User: The target is a T9SS type A sorting domain-containing protein from Nonlabens; the sequence may be just one domain of it: MTTASTGEATDSSIRLYPNPAHKFIKITANNPIKSVSITEMHGRMISQTQFTGISNEQRVELAQLVSGIYFVTVKSDVGEKVEKLIVH
The starting binder is an antibody Fv, a paired VH and VL, numbered sequentially along each chain: VH: QVHLVQSGAEVKEPGSSVTVSCKASGGTFRKKVISWVRQAPGQGLEWMGGILPIFQYATSAQRFQGRVTFTADESTTTVYMDLSSLRSDDTAVYYCARIDSDYSYTGGQLKRNLRVSWGQGTLVTVSS VL: EIVMTQSPATLSLSSGERATLSCRASRSVRNFLAWYQQKPGQAPRLLIYDASNRATGFSARFAGSGSGTEFTLTISSLQSEDSAIYYCQQEYDLNGYTFGQGTKVEIK

Backbone model:
Amino acid sequence: MTTASTGEATDSSIRLYPNPAHKFIKITANNPIKSVSITEMHGRMISQTQFTGISNEQRVELAQLVSGIYFVTVKSDVGEKVEKLIVH
Amino acid sequence: QVHLVQSGAEVKEPGSSVTVSCKASGGTFRKKVISWVRQAPGQGLEWMGGILPIFQYATSAQRFQGRVTFTADESTTTVYMDLSSLRSDDTAVYYCARIDSDYSYTGGQLKRNLRVSWGQGTLVTVSS
Amino acid sequence: EIVMTQSPATLSLSSGERATLSCRASRSVRNFLAWYQQKPGQAPRLLIYDASNRATGFSARFAGSGSGTEFTLTISSLQSEDSAIYYCQQEYDLNGYTFGQGTKVEIK
Repeated sequence: MTTASTGEATDSSIRLYPNPAHKFIKITANNPIKSVSITEMHGRMISQTQFTGISNEQRVELAQLVSGIYFVTVKSDVGEKVEKLIVH
Repeated sequence: QVHLVQSGAEVKEPGSSVTVSCKASGGTFRKKVISWVRQAPGQGLEWMGGILPIFQYATSAQRFQGRVTFTADESTTTVYMDLSSLRSDDTAVYYCARIDSDYSYTGGQLKRNLRVSWGQGTLVTVSS
Repeated sequence: EIVMTQSPATLSLSSGERATLSCRASRSVRNFLAWYQQKPGQAPRLLIYDASNRATGFSARFAGSGSGTEFTLTISSLQSEDSAIYYCQQEYDLNGYTFGQGTKVEIK
């Protein structure tokens, strides 16, 4: 059975850097970061990382991504934010 | 269910421009890409590019760069393909396609469910 | 760009036979490979995605396999409605999702 997504609220405190990126990105927020999903333009999920701690800062490795444009969805305790990521 | 309705057939002169519209109904518009594919008479499918409305992020195949522009209008859920400097080998049927890549849990595993919805096609004829 | 090469160009078989269609990529596309079916006068239809996942609405007679640079579409018992042109498409190169040139499947 399909599970519906509910990530409607925006958490504007979410920041992602560097962008452009090469090997990794860091993500910061004012609230604990729950997950990070990276998709390509057609929506294929290239990676998804779930975090079990209660940290407002997380690191995501990009070493296996080819150069290109990706879309990063970051979910926190209070909302989410989608960012366009450039990978070299 | 997603429905894509394209604008009608066009006959154009060499050197002119054409705009083909693709109105999407059903489902979410902002976060789903509309891809564009053309097919010259008797020929195969050729990917032209696409647009993801949430960022107005568009990309195009290199052979069309400088000649094609994709735009999206959220208020009408319509995407536009503008192709300029037309020449006779641009004669083709132009299709829009919406790419729906969703993930769900089935038997405790994350499974990709891909659906592609196509417009009816728009014949663009460029006089020789 | 990644060049997709399909073979044969035309596959002419009798009803009930097994059709085997090949698609080769110039560089690895992992399993990011789709197959489309197109009948005359119609838009293409997604048939297989991620190399082996069958799209909704297609019989289990259709099976996709392969990874990397070599992919196969098999139609296990060819029926008259399977007469169409079949295209592979890679979705690995984010700078251009290229199609193969197609394989026409005919029923004798």
Where does the binder sit, and what holds it there?

Reply: Everything here, structures and outcomes alike, is computed by a model, and nothing has been measured. The predicted site is the target's loop from E40 to M45, plus nearby strand residues Q48, I69, F71, E80, V82, E83 and K84. It mixes a greasy patch (M41, I69, F71, V82) with charged residues. VH covers most of the greasy patch through L52, F55 and Y57, while K31 forms a salt bridge with the target's E80. VL surrounds the target's R44 with D50 and E91, which both form salt bridges to it, and F32, which lies against it.

User: Take VH first, with G50->V + I99->A. One mutation is in CDR-H2, the other in CDR-H3. How does the design do?

Reply: It is predicted to bind worse, so the starting design remains the current lead. I99 rests against the target's H42, and A99 has no steady target contact. V50 stays only marginally near M41, as G50 was, and Y57 loses its contact with F71. The shorter alanine probably gives up greasy surface, but the two mutations came together, so neither can be blamed alone.

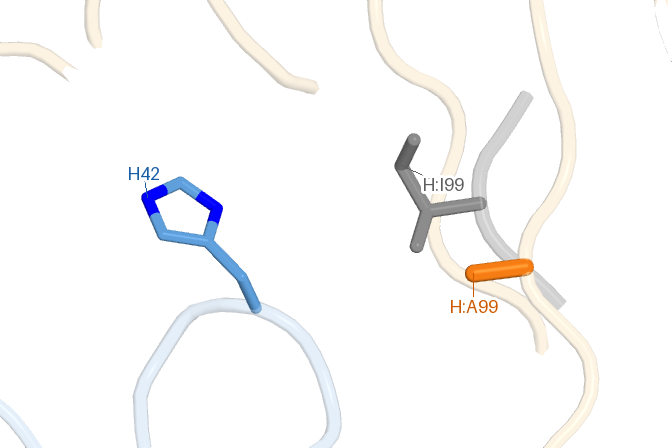
VH I99->A near the target's H42, with the old side chain gray, the new one orange and the target blue. The close-ups each come from a single predicted structure, whose polar contacts are dashed; the text follows the consensus of the predictions, so the two can differ.

User: Now VL, with D50->R in CDR-L2. What happens?

Reply: The calculation strongly disfavors it, and the current lead stays. D50 forms a salt bridge with the target's R44. With arginine there, the model can't settle on a way for the two proteins to dock, so no new contacts can be read. The likely reason is charge: an attractive pair becomes two positive groups facing each other.

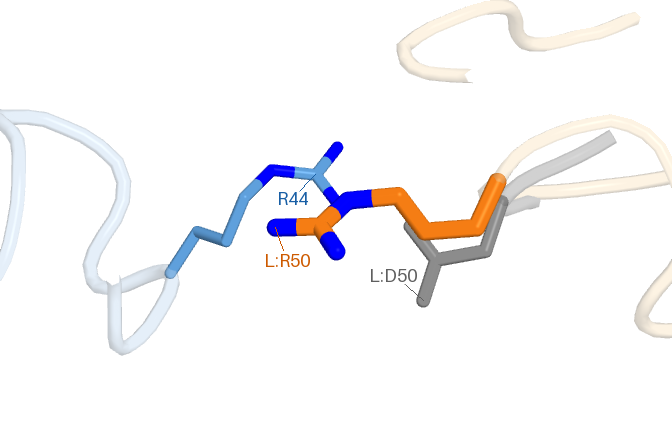
VL D50->R beside the target's R44, with the variant laid onto the earlier design's pose.

User: Back to VH position 50, this time alone: G50->R. Does a long, charged side chain help?

Reply: No, this design is far less likely to bind, by the model, and is not carried forward. G50 has only a marginal contact with M41. R50 reaches H42, but the whole pose shifts: V33 loses M41, and Y57 loses I69 and K84. I54 gains V82 and VL L94 gains H42, without making up for it. Probably the position has little room for bulk.

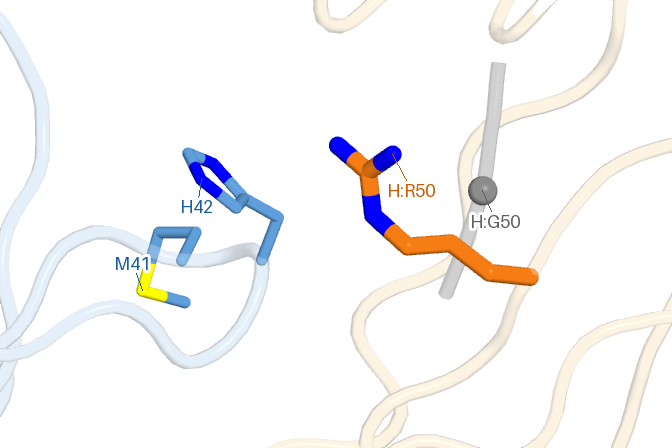
VH G50->R near the target's M41 and H42.

User: What about Y103->L in VH, in the middle of CDR-H3?

Reply: It is predicted to destabilize the complex badly, and the current lead is unchanged. The side chain of Y103 hydrogen-bonds to the backbone of the target's M45 and also lies against that residue. L103 leaves the model without a dependable pose. Leucine is greasy but has no hydroxyl, so losing that hydrogen bond is a plausible cause.

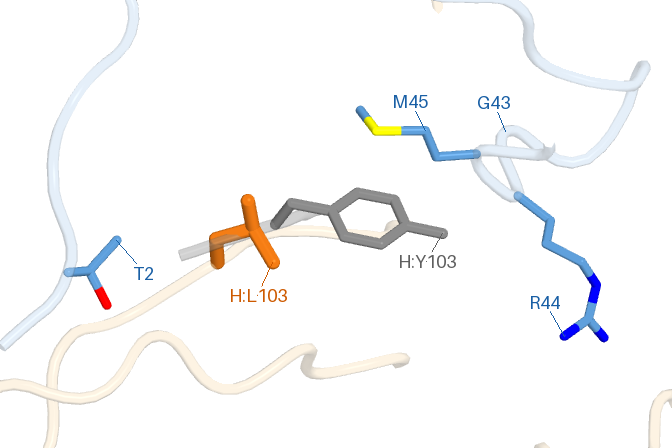
VH Y103->L near the target's T2, G43, R44 and M45, with the variant laid onto the earlier design's pose.

User: Next is a pair in VH, Y57->K + Y103->F, in CDR-H2 and CDR-H3. Where does that land?

Reply: Far behind the current lead, which is kept; the calculation strongly disfavors the pair. Y57 spreads over M41, I69, F71 and K84, while Y103 holds M45. The docking becomes too uncertain to show what replaces those contacts. Lysine is a poor match for a mostly greasy patch, and phenylalanine lacks tyrosine's hydroxyl, but the pair can't say which matters more.

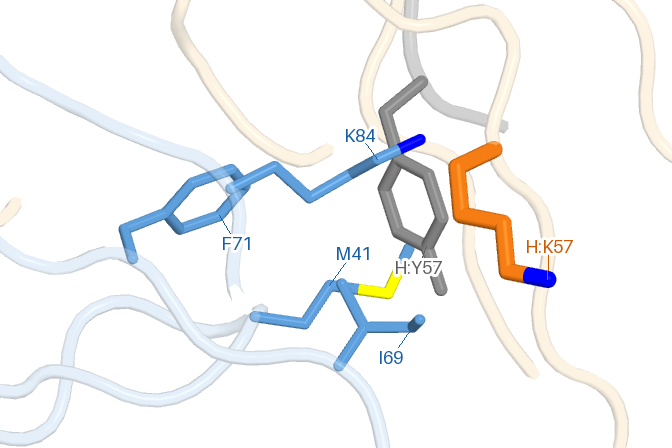
VH Y57->K near the target's M41, I69, F71 and K84.

User: R112->K in VH keeps the positive charge near the end of CDR-H3. Is it a harmless swap?

Reply: Not by this model, which predicts much worse binding; the current lead stands. R112 lies against the target's R44, although both are positive. K112 yields no trustworthy pose. The contacts don't explain why arginine should be needed here. They show only that keeping the charge is not enough.

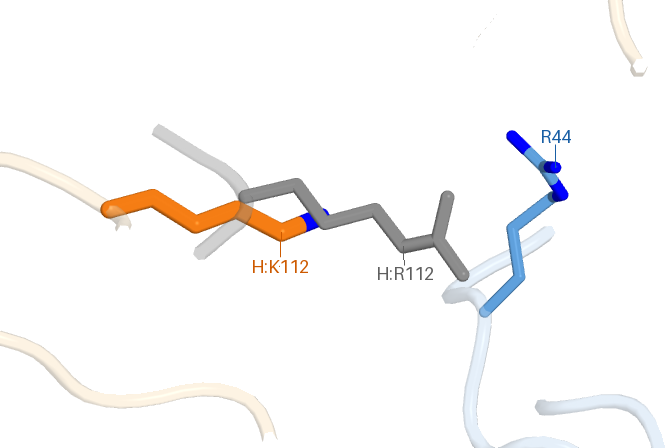
VH R112->K near the target's R44, with the variant laid onto the earlier design's pose.

User: Two mutations in VL now, F32->K + Y97->Q, in CDR-L1 and CDR-L3. How do they fare?

Reply: The design is predicted to bind far worse, and it is dropped. F32 covers the target's R44 and I46, while Y97 hydrogen-bonds to E40 and rests against H42. No reliable arrangement emerges with the new residues. A positive lysine near R44 would be expected to repel it, and glutamine gives up an aromatic ring, though the pair can't separate the two effects.

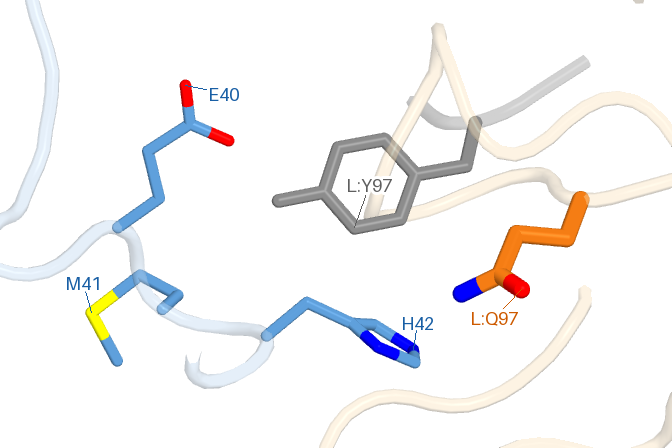
VL Y97->Q near the target's E40, M41 and H42.

User: I99->V + R112->Y in VH: a small trim plus a change from charged to aromatic. What then?

Reply: The complex is strongly destabilized, according to the prediction, so the current lead holds its place. I99 touches H42 and R112 lies by R44; afterward the model is unsure how the partners meet. Tyrosine removes the like charge beside R44, yet the design does not improve. R112->K also fails alone, so position 112 is a suspect, but this pair can't prove it.

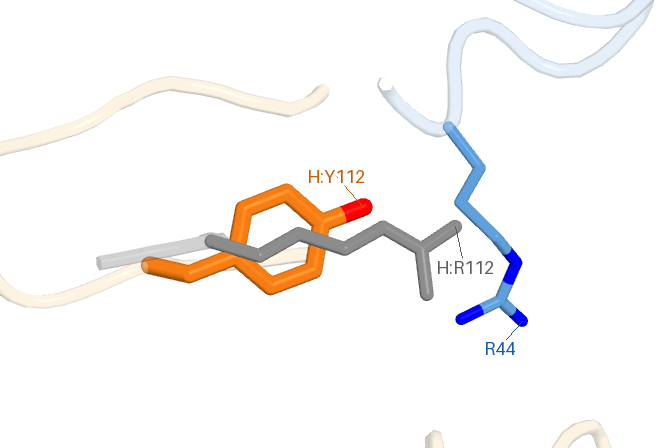
VH R112->Y near the target's R44, with the variant laid onto the earlier design's pose.

User: Position 103 of VH again, with Y103->V. Can a smaller greasy residue do the job?

Reply: Binding is predicted to be far worse, and the current lead stays. Here the pose is readable: V103 still touches M45, but the hydrogen bond to M45's backbone is gone. Y57 also loses K84, T59 loses M41, and VL E91 loses its hydrogen bond to H42. New contacts from VH W47 and VL Y97 to H42 don't compensate. Greasy contact alone seems insufficient here.

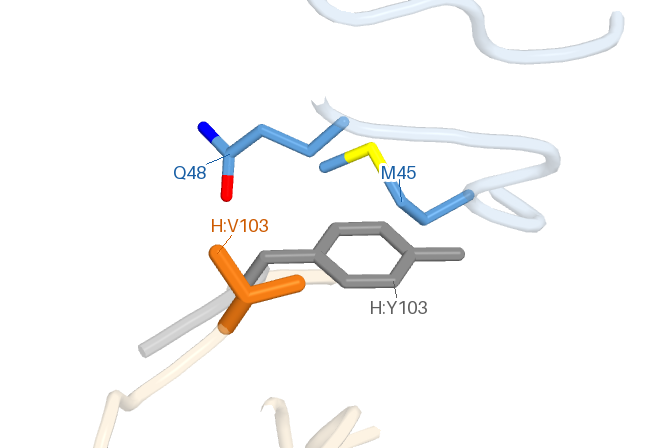
VH Y103->V near the target's M45 and Q48, with the old binder laid onto the new pose.

User: N113->S in VH, late in CDR-H3. Does this one matter?

Reply: It does: the calculation favors it, and the design with S113 becomes the current lead. Neither N113 nor S113 has a steady target contact. Around them, L52 gains M41 and I54 gains V82, while V33 loses M41, Y57 loses K84 and I99 loses H42. That mixed exchange doesn't clearly explain the gain. An indirect effect on the loop is possible, but unproven.

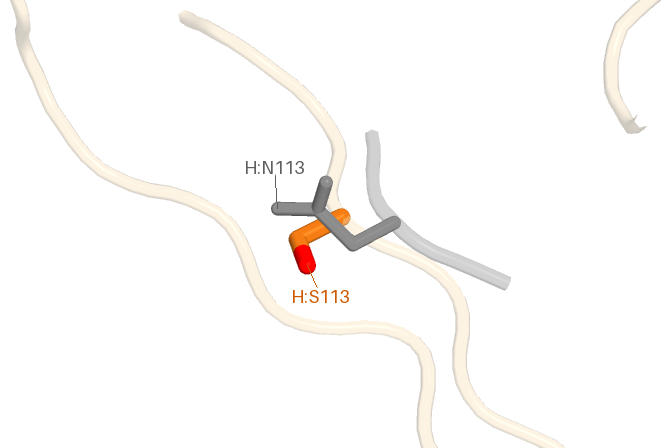
VH N113->S, with no target residue close enough to be drawn.

User: On that lead, try S101->T + Y103->L in VH, both in CDR-H3.

Reply: The pair is much less likely to bind, by the model, and the lead with S113 is kept. The side chain of S101 hydrogen-bonds to G43's backbone, and that of Y103 does the same with M45's. With both changed, no pose can be relied on. Y103->L is already strongly disfavored alone, so it may account for the loss; the effect of threonine remains unknown.

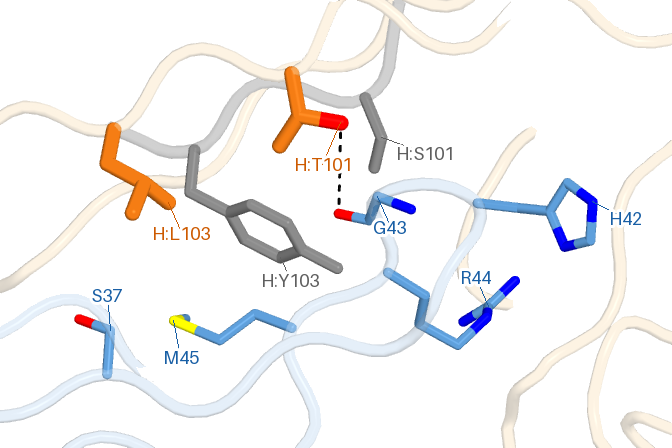
VH S101->T + Y103->L near the target's S37, H42, G43, R44 and M45.

User: And Y103->R in VH, which brings a long polar side chain?

Reply: Again a steep predicted loss, with no change of lead. Y103 now touches R44 as well as M45, and keeps its hydrogen bond to M45's backbone. R103 leaves the docking unresolved. Besides losing the aromatic ring, it would bring a positive charge close to the positive R44, a likely source of repulsion.

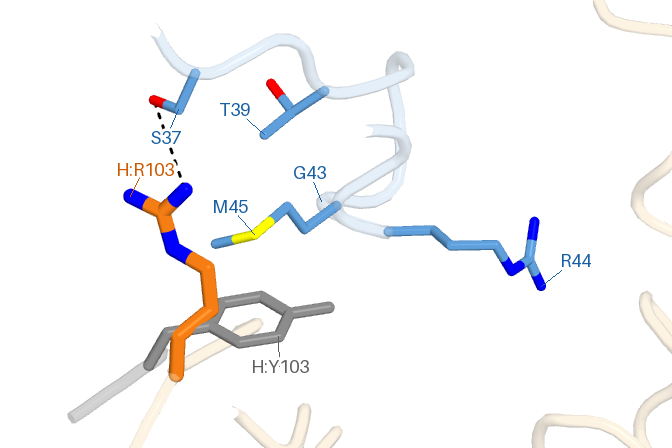
VH Y103->R near the target's S37, T39, G43, R44 and M45.

User: One mutation in each chain: VH R112->T + VL Y97->L. What is the verdict?

Reply: Strongly disfavored by the calculation, so the current lead is untouched. T112 has no steady target contact, whereas L97 still rests against H42, as Y97 did. Elsewhere, S101 moves from G43 to M45, Y103 loses R44, and Y105 loses its hydrogen bond to Q48. V33 gains M41 and I99 gains G43. The CDR-H3 contacts are clearly rearranged, but the pair doesn't reveal which mutation is responsible.

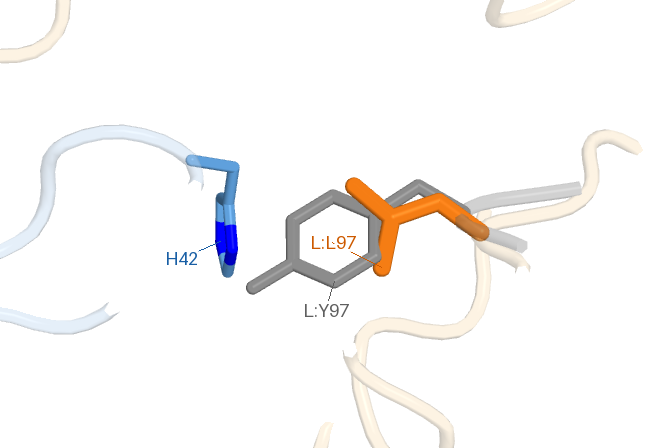
VL Y97->L near the target's H42, with the old binder laid onto the new pose.

User: Y57->W + Y103->A in VH puts a bigger ring in CDR-H2 and a tiny side chain in CDR-H3. Better or worse?

Reply: Far worse, as predicted, and the current lead remains. Y57 covers M41, I69 and F71, and Y103 holds R44 and M45. The model finds no dependable pose for the new pair. Alanine removes both the ring and the hydroxyl at 103, which probably hurts. Whether tryptophan would suit position 57 on its own stays open.

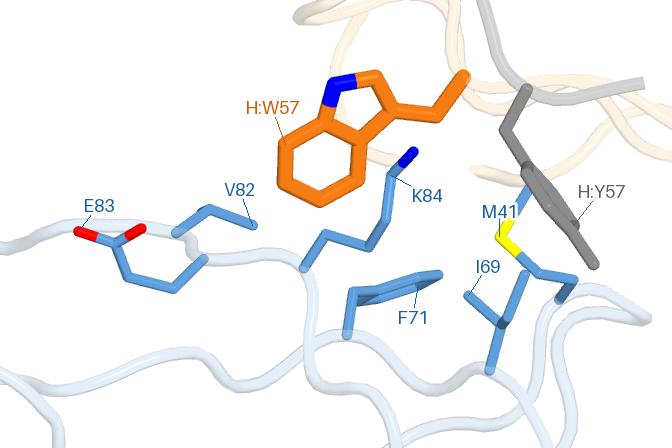
VH Y57->W near the target's M41, I69, F71, V82, E83 and K84.

User: F32->Y in VL is a gentle change in CDR-L1. Does it move anything?

Reply: Hardly: the design is predicted to bind about as well as the current lead, which is therefore kept. F32 and Y32 both lie against the target's R44. The aromatic ring is preserved, and the added hydroxyl brings no new listed contact, which fits the flat result.

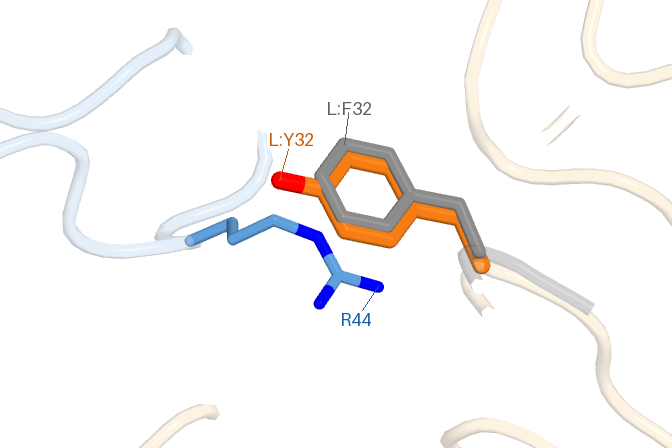
VL F32->Y near the target's R44.

User: VH Y103->F + VL Y97->Q next. Both positions have come up before, but not together.

Reply: Together they are predicted to destabilize the complex severely, and the lead doesn't change. F103 still touches M45 but loses the backbone hydrogen bond and the contact with R44. Q97 trades its contact with H42 for a hydrogen bond to it. Y105 also loses its hydrogen bond to Q48. The missing hydroxyl at 103 is a reasonable suspect, though the glutamine could contribute.

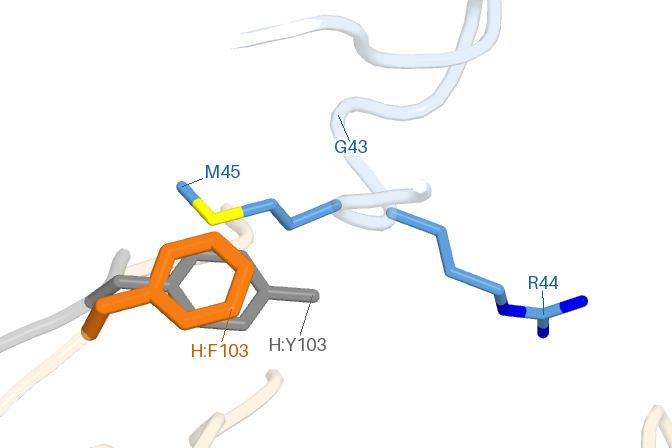
VH Y103->F near the target's G43, R44 and M45.

User: And G96->N + Y97->F, neighbors in CDR-L3 of VL?

Reply: This design is predicted to bind better and becomes the current lead, keeping S113 in VH. F97 rests against H42 just as Y97 did, so the aromatic contact survives without the hydroxyl. Neither G96 nor N96 touches the target steadily. L94 gains contact with H42, which may help, but the credit can't be divided between the two mutations.

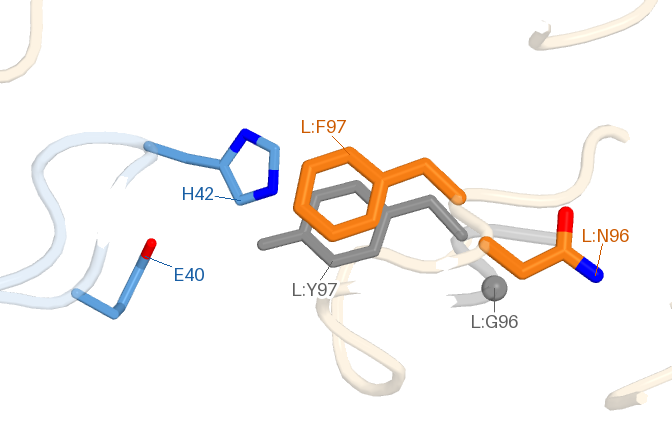
VL G96->N + Y97->F near the target's E40 and H42.

User: Which design comes out on top overall?

Reply: That last lead, with VH N113->S and VL G96->N + Y97->F. It is predicted to bind far better than the starting design, and its modelled interface is confident. Its sequence: VH: QVHLVQSGAEVKEPGSSVTVSCKASGGTFRKKVISWVRQAPGQGLEWMGGILPIFQYATSAQRFQGRVTFTADESTTTVYMDLSSLRSDDTAVYYCARIDSDYSYTGGQLKRSLRVSWGQGTLVTVSS VL: EIVMTQSPATLSLSSGERATLSCRASRSVRNFLAWYQQKPGQAPRLLIYDASNRATGFSARFAGSGSGTEFTLTISSLQSEDSAIYYCQQEYDLNNFTFGQGTKVEIK

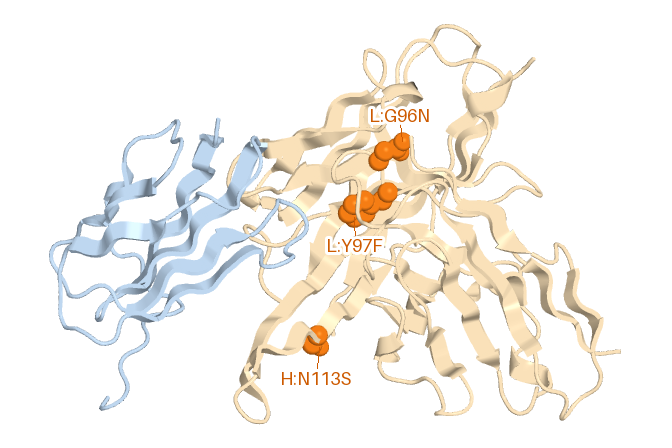
The whole final complex, with the target pale blue, the binder pale orange and the side chains that differ from the start shown as orange spheres.

User: So what does this target want from a binder?

Reply: The predictions favor a tyrosine at VH 103, where its side chain can hydrogen-bond to M45's backbone. Leucine, valine and arginine each fail there alone; phenylalanine and alanine fail only in pairs. Near the target's R44, they favor a negative residue at VL 50 and an aromatic one at VL 32, where phenylalanine and tyrosine rank alike. A positive charge at VL 50 is to be avoided.

Against H42, an aromatic ring at VL 97 looks suitable. Phenylalanine appears in the best design, though alongside N96, and the failures of glutamine and leucine came with other mutations. Over M41, I69 and F71, Y57 of VH makes broad contact, but its replacements were never tested alone.

At VH 50, glycine is the safer choice, since arginine is strongly disfavored. At VH 112, arginine is worth keeping even though the contacts don't say why. And S113 is a reminder that a residue with no steady target contact can still change the predicted outcome.